User: A phenylalanine in a loop near the end of the chain marks this site on an archaeal DksA C4-type domain-containing protein. How does my 82-residue minibinder meet it?

Target: MHNCNFNKTSLLVELRRTLWRLETYKKDAKTANHPLCGKLLDELEHDLKKYSKKLEDAVTGLAKEGKYGFCEKC

Starting binder: GSKVDKLAADIKSILEGFSKQVDKAEKKGKISKEKAKIYKNIINNLLQKAEKARKAGDEKKAEELLYLALGKSPVIIHTYLN

The two are predicted to dock like this:
């Protein structure tokens, strides 16, 4: 597999893991009465969803073109 | 909803493509039969858990498992096929 495709997949998964954690982080900001932190976390969530979508589309597109997977000369 | 259904179809299609590449590499002697079985078992287990979560209406868990299954495929290919 080309390193760039490995990296895209790894980054996609890490962004999804961060999105899963943000649910707890937003609850913690609310519990601590930190509204500016809560707003920052909402903005981060929005941006990470955007980039996660772009990475997923890139991976899916490469897979449909047969350019995602085993590479004999990587 | 339909978003989780579309995600499941897309990831399943990608992972079926990887399974064919693993089979081709095994036939060429590039990986062992045991390593090919390990890949398929890991991926199939995650997909079964995702389907169970999806049928139970736990769409969040189903999404997590589908993305984890997708992420495991390049690691397995990088580790065992490169």
């Amino acid at each position: 597999m080309h390193n760039c495709n490995f990296n895209k997949t790894s980054l996609l998964v890490e962004l999804r893991r961060t999105l899963w954690r943000l649910e707890t982080y937003k609850k913690d900001a609310k519990t601590a009465n930190h509204p500016l932190c809560g707003k920052l976390l909402d903005e981060l969530e929005h941006d990470l969803k955007k980039y996660s979508k772009k990475l997923e589309d890139a991976v899916t597109g490469l897979a449909k073109e047969g350019k995602y997977g085993f590479c004999e000369k990587c | 909803g339909s978003k989780v259904d579309k995600l499941a179809a897309d990831i399943k299609s990608i992972l079926e493509g990887f399974s064919k590449q693993v089979d081709k590499a095994e036939k060429k002697g590039k990986i062992s039969k045991e390593k090919a079985k390990i890949y398929k078992n890991i991926i199939n287990n995650l997909l079964q858990k995702a389907e169970k979560a999806r049928k139970a209406g736990d769409e969040k868990k189903a999404e997590e498992l589908l993305y984890l299954a997708l992420g495991k495929s390049p690691v397995i290919i990088h580790t065992y096929l490169n």

Model: All structures and binding effects here are computed, not measured. That residue, the target's Phe70, meets the binder's first and third helices. The third also runs along the target's helical surface, from Phe6 and Thr9 to Arg16, Trp20 and Glu23.

User: Does swapping the binder's isoleucine 14 to arginine undermine what it already does well?

Model: Yes, predicted binding worsens. Ile14, in the first helix, rests against the target's Thr60, Ala63 and Tyr68. The candidate has no reliable pose, but a long, charged side chain probably suits this uncharged patch poorly. The starting design remains the parent sequence, on which the next swaps are made.

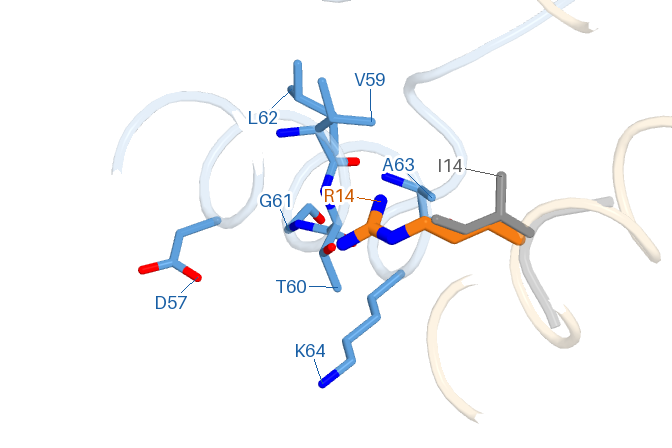
Isoleucine 14 (gray) to arginine (orange), laid onto the parent's pose, with target residues including Thr60 and Ala63 in blue. Throughout, dashed lines are the polar contacts of just the one model drawn; the text follows the consensus of the predictions, so the two can differ.

User: Does the candidate with phenylalanine 18 to glutamine and leucine 70 to serine bind less well?

Model: Yes, it is predicted to, so neither swap stays. Phe18, in the first helix, meets the target's Met1, Tyr68 and Gly69, while Leu70, in the third, grazes the target's Thr9, Leu12, Val59 and Tyr68. Losing hydrophobic surface may be the cost, though the candidate cannot be placed with confidence.

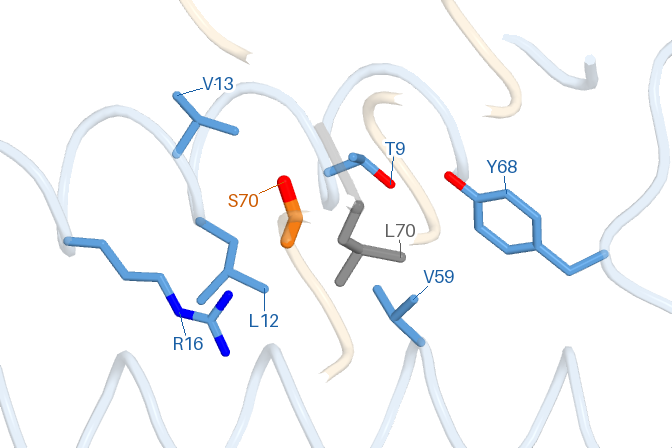
Leucine 70 to serine, with target Thr9, Leu12, Val59 and Tyr68.

User: Might lysine 60 to glutamate with tyrosine 67 to isoleucine bind more poorly?

Model: Yes, poorer binding is expected, and the parent sequence stands. On the third helix, Lys60 forms a salt bridge with target Glu23, and Tyr67 lies against target Leu12 and Arg16 while hydrogen bonding to Glu56. The new pose is uncertain; either the reversed charge or the missing ring and hydroxyl could be responsible.

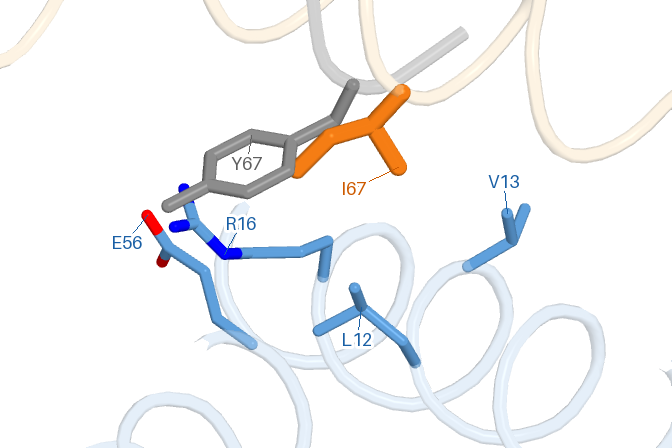
Tyrosine 67 to isoleucine, with target Leu12, Val13, Arg16 and Glu56.

User: Would glutamine 21 to leucine with leucine 70 to histidine be a step backward?

Model: Yes, modelled binding worsens, and both are dropped. Gln21, in the first helix, touches target Gly69 and Phe70 and makes a hydrogen bond to the latter's backbone, which leucine's side chain cannot. Histidine brings polarity near target Leu12 and Val59. Without a dependable pose, both remain only possible causes.

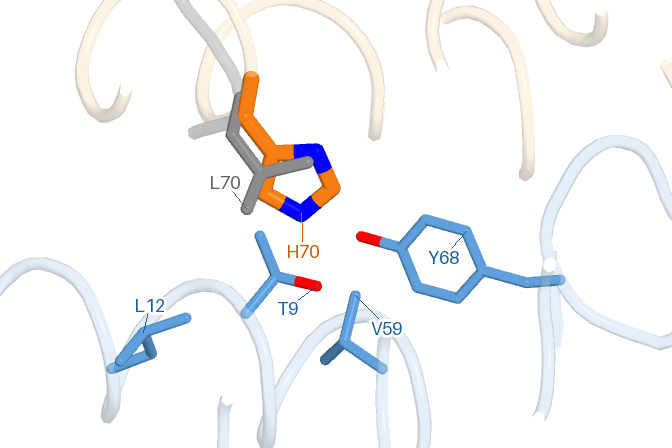
Leucine 70 to histidine, laid onto the parent's pose, with target Thr9, Leu12, Val59 and Tyr68.

User: Does proline 74 to alanine make this a weaker binder?

Model: No, a stronger one in the predictions, and this becomes the parent sequence. Alanine keeps proline's contacts with target Met1, Phe6 and Thr9. The binder's Leu70 settles against target Thr9, and its Ile77 and His78 reach target Met1, although its Phe18 loses its contacts. Proline lacks the backbone hydrogen that a helix uses for bonding, so alanine plausibly lets the third helix sit better.

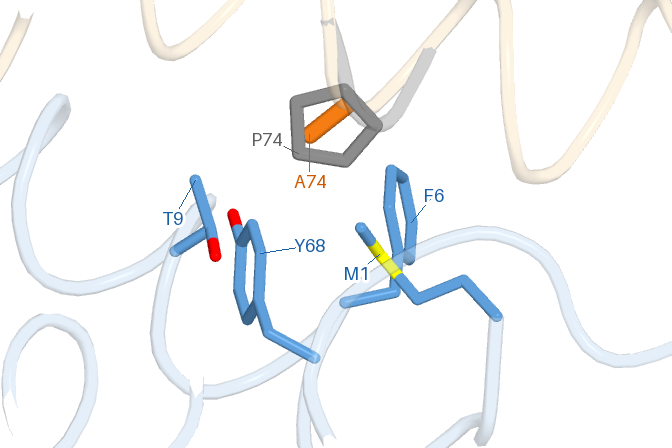
Proline 74 to alanine, with target Met1, Phe6, Thr9 and Tyr68.

User: Does alanine 53 to lysine make the binder stick better?

Model: No, predicted binding stays roughly where it is. This position lies in the second helix, where neither side chain keeps in touch with the target. The parent sequence retains alanine.

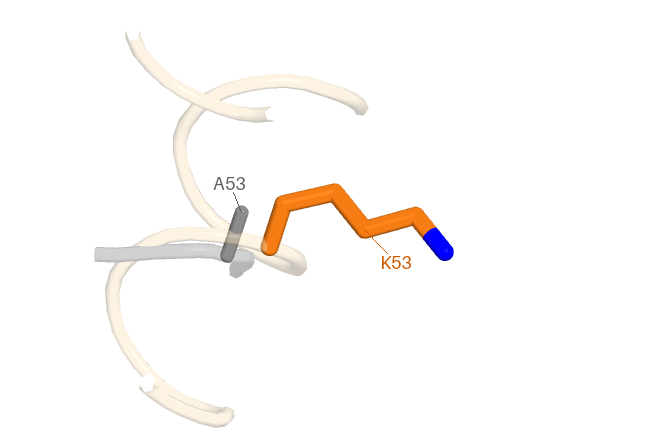
Alanine 53 to lysine, with no target residue near enough to draw.

User: Does lysine 60 to asparagine undermine the parent sequence?

Model: Yes, computed binding weakens, so lysine stays. The short, neutral asparagine gives up the salt bridge to target Glu23 and only brushes Trp20. The distant bridge from binder Lys28 to target Glu72 also disappears. Both reach and positive charge seem useful at position 60.

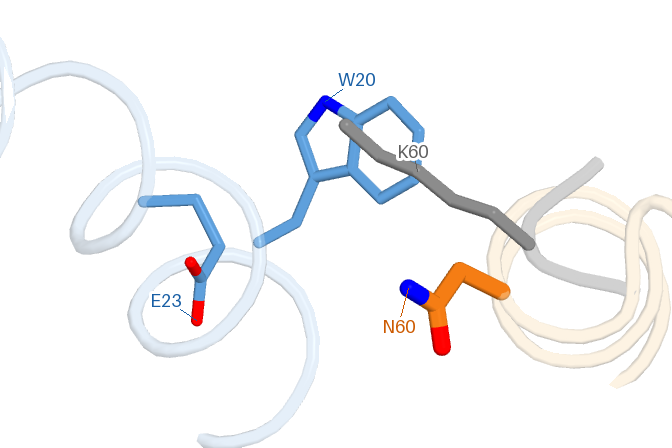
Lysine 60 to asparagine, with target Trp20 and Glu23.

User: Does the candidate with glutamine 21 to leucine alone bind less well?

Model: Yes, less well by prediction, and it is set aside. Leucine still touches target Gly69 and Phe70, but the hydrogen bond to the backbone is gone. A bulky hydrophobic group apparently offers this loop too little in return.

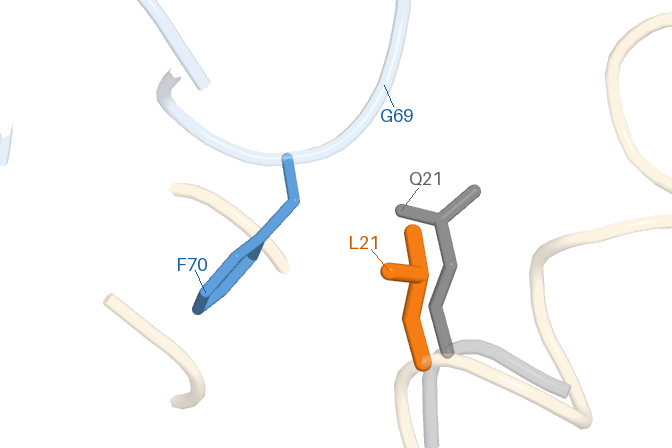
Glutamine 21 to leucine, with target Gly69 and Phe70.

User: Might aspartate 10 to glutamate with leucine 70 to glutamate bind more poorly?

Model: Yes, far poorer binding is expected, and neither is kept. Asp10, in the first helix, already sits near the like-charged target Glu56, and glutamate could bring the charges closer. At 70, a charge replaces the leucine resting on target Thr9 and may be costly to bury. No trustworthy pose emerges to support either idea.

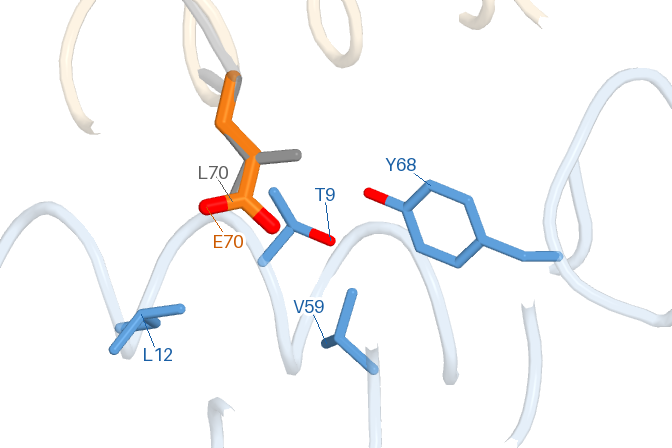
Leucine 70 to glutamate, laid onto the parent's pose, with target Thr9, Leu12, Val59 and Tyr68.

User: Would glutamate 64 to glutamine with isoleucine 77 to lysine be a step backward?

Model: Yes, a large one in predicted binding, so the parent sequence holds. Along the third helix, Glu64 leans on target Trp20, and Ile77 on target Met1, Gly69 and Phe70. Lysine among those nonpolar groups looks the harsher change, but the pose is unresolved and the swaps come together.

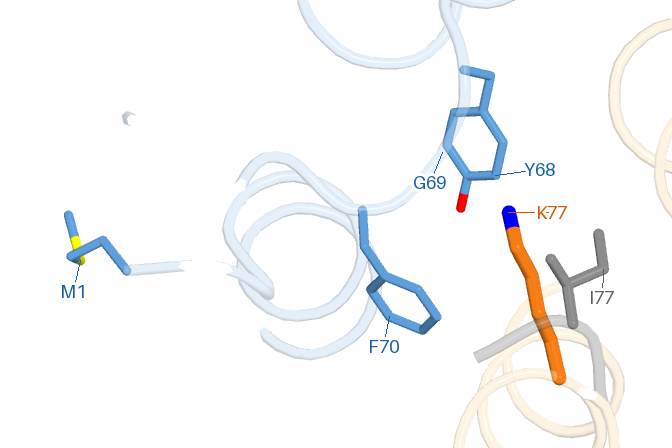
Isoleucine 77 to lysine, with target Met1, Tyr68, Gly69 and Phe70.

User: Do histidine 78 to leucine and leucine 81 to valine make a weaker binder?

Model: Yes, much weaker as modelled, and both are discarded. Near the third helix's end, His78 touches target Met1 and Phe6 and hydrogen bonds to Asn3, while Leu81 meets target Phe70. Leucine cannot supply that bond, and valine may fall short of the ring, though the candidate's placement is uncertain.

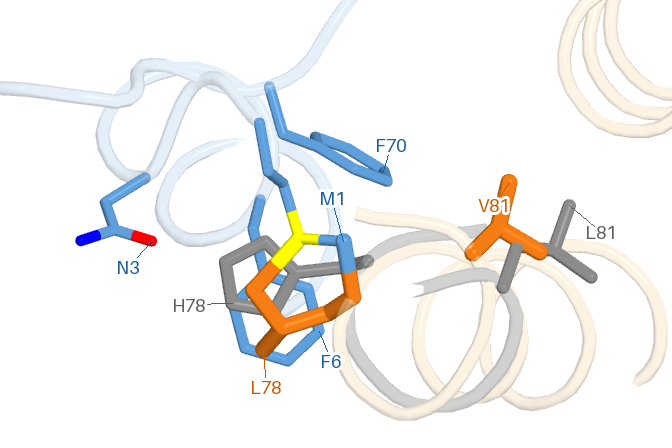
Histidine 78 to leucine and leucine 81 to valine, with target Met1, Asn3, Phe6 and Phe70.

User: Does glutamine 21 to alanine with lysine 72 to arginine make the binder stick better?

Model: Yes, predicted binding improves, and both join the parent sequence. Ala21 keeps contact with target Phe70 despite losing the hydrogen bond. Position 72, in the third helix, has no steady target contact before or after. A small, helix-favoring residue may fit well beside the loop, but neither swap can take the credit alone.

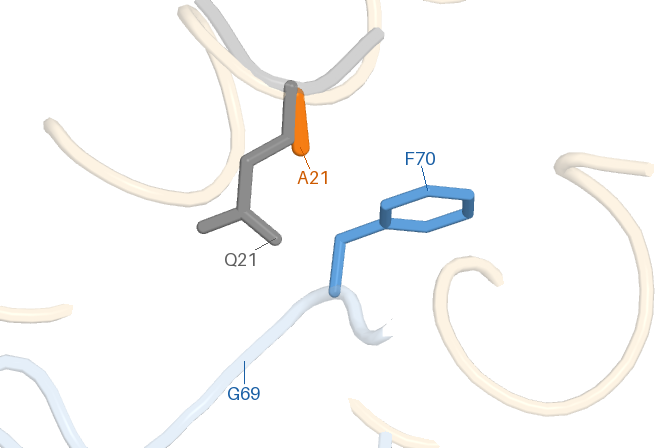
Glutamine 21 to alanine, with target Gly69 and Phe70.

User: Do alanine 21 to glutamate and lysine 60 to glutamate undermine that parent sequence?

Model: Yes, computed binding falls, and neither carries forward. Glu21 restores a hydrogen bond to the backbone of target Phe70, and the binder's Leu70 and Ser73 gain hydrogen bonds to target Tyr68. However, Glu60 faces target Glu23 with a like charge in place of a salt bridge, which may outweigh those gains.

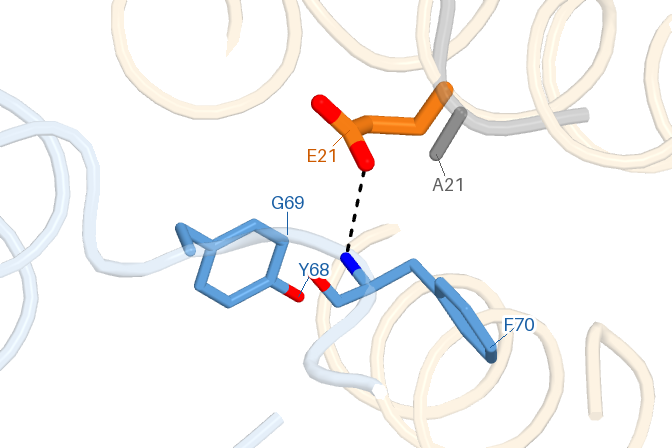
Alanine 21 to glutamate, with target Tyr68, Gly69 and Phe70.

User: Does the candidate with aspartate 10 to methionine and leucine 68 to histidine bind less well?

Model: Yes, far less well by prediction, so it is dropped. Met10 removes the like charge near target Glu56 and rests on Thr60. His68, in the third helix, hydrogen bonds to target Arg17, which leucine only grazes. These changes look favorable, and although binder Ala74 shifts from target Thr9 to Phe6, the contacts do not explain so large a loss.

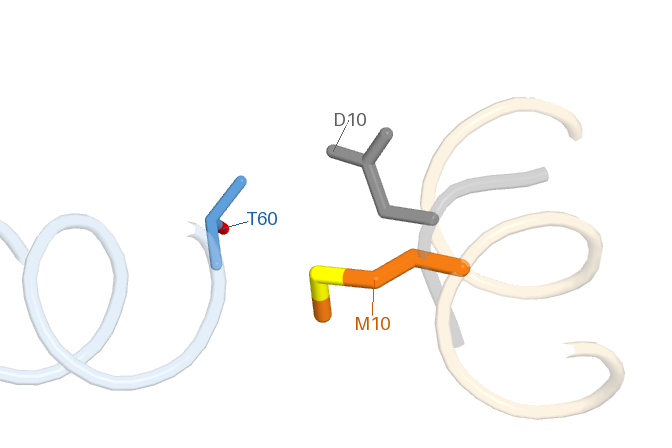
Aspartate 10 to methionine, with target Thr60.

User: Might isoleucine 14 to threonine with tyrosine 67 to histidine bind more poorly?

Model: Yes, much poorer binding is expected, and the parent sequence is unchanged. Ile14 sits against target Ala63 and Tyr68, and Tyr67 spans target Leu12, Arg16, Trp20 and Glu56. No convincing pose is found, but smaller, more polar replacements would probably cover both patches less well.

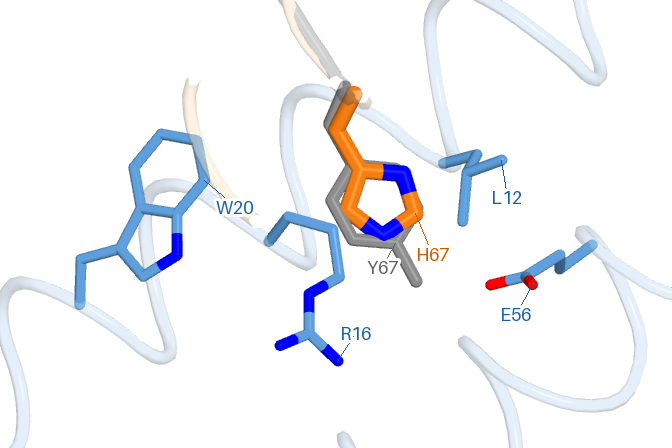
Tyrosine 67 to histidine, laid onto the parent's pose, with target Leu12, Arg16, Trp20 and Glu56.

User: Would alanine 21 to leucine be a step backward?

Model: Yes, modelled binding worsens sharply, so alanine stays. Leucine reaches target Gly69 as well as Phe70, but the binder's Leu81 loses its hold on that ring. With the earlier leucine result, this suggests that branched hydrophobic bulk at 21 fits the loop poorly.

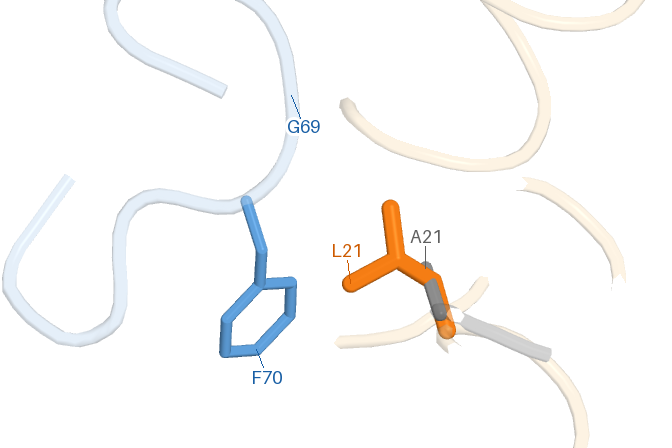
Alanine 21 to leucine, with target Gly69 and Phe70.

User: Do lysine 30 to arginine and isoleucine 43 to methionine make a weaker binder?

Model: No, a stronger one is predicted, and it becomes the parent sequence. Arg30, in a binder loop, skims target Phe70 and Glu72 just as lysine does, and position 43, in the second helix, has no lasting target contact. The binder's Phe18 regains target Met1, Tyr68 and Gly69, so the benefit may be indirect, from either swap or both.

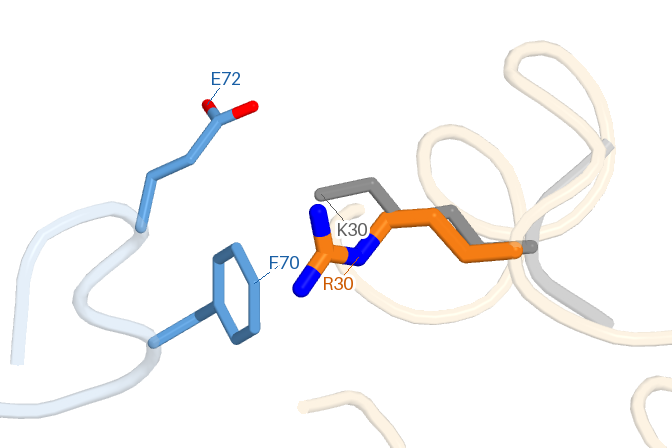
Lysine 30 to arginine, with target Phe70 and Glu72.

User: Does histidine 78 to valine make the binder stick better?

Model: No, predicted binding gets worse, and histidine stays. Valine still touches target Phe6 but loses Met1 and the hydrogen bond to Asn3. The binder's Ile77 also slips off target Met1 and Gly69. Histidine probably suits this spot because its ring can both pack and hydrogen bond.

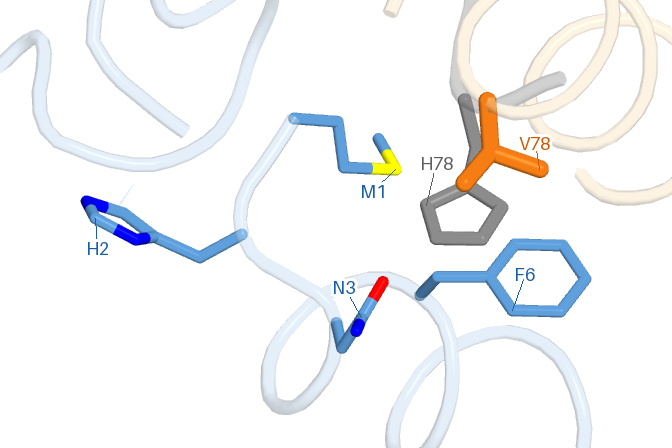
Histidine 78 to valine, with target Met1, His2, Asn3 and Phe6.

User: Do arginine 30 to isoleucine and lysine 60 to glutamate undermine what the parent sequence does well?

Model: Yes, severely in the predictions, so neither is kept. Ile30 gains firmer contact with target Phe70, but Glu60 again sets a negative charge beside target Glu23, and binder Phe18 loses target Met1 and Tyr68. Repulsion fits every candidate carrying Glu60, although that swap never appears alone.

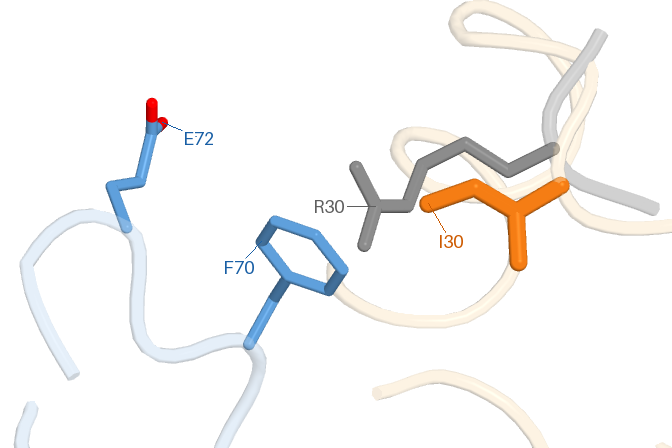
Arginine 30 to isoleucine, with target Phe70 and Glu72.

User: Which design comes out best overall?

Model: The one combining proline 74 to alanine, glutamine 21 to alanine, lysine 72 to arginine, lysine 30 to arginine and isoleucine 43 to methionine. It is predicted to bind far better than the start, with a confidently modelled interface.

Final binder: GSKVDKLAADIKSILEGFSKAVDKAEKKGRISKEKAKIYKNIMNNLLQKAEKARKAGDEKKAEELLYLALGRSAVIIHTYLN

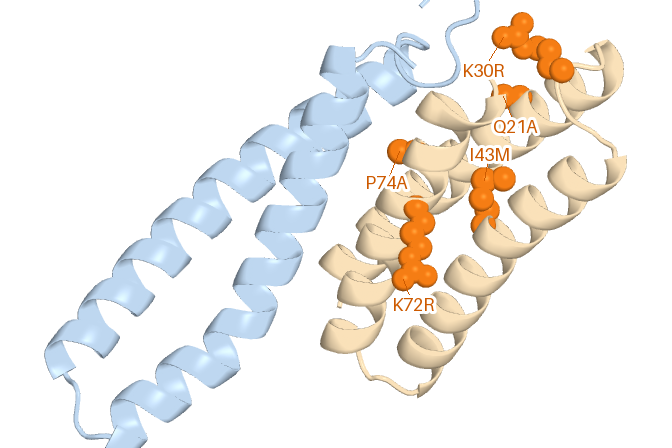
The final complex, with the target pale blue, the binder pale orange and side chains that differ from the start as orange spheres.

User: What does this target want from a binder?

Model: The predictions favor hydrophobic side chains at binder positions 14, 18, 77 and 81, covering the target's Met1, Ala63 and loop from Tyr68 to Phe70, with the binder's Leu70 and Val75 against target Thr9 and Phe6. They favor alanine at 74, the only gain traced to a single swap, and alanine over leucine at 21.

Rings that also hydrogen bond appear to suit binder positions 67 and 78: tyrosine toward target Glu56, and histidine toward target Asn3. Around them, the favored design matches charges, setting its Lys60, Lys28 and Glu63 beside the target's Glu23, Glu72 and Arg16, respectively.

Single swaps argue against proline at 74, leucine at 21, asparagine at 60 and valine at 78. Less directly, paired swaps suggest that predicted binding suffers from a negative charge at 60 and from polar or charged residues on the hydrophobic face, in line with the loss from arginine alone at 14.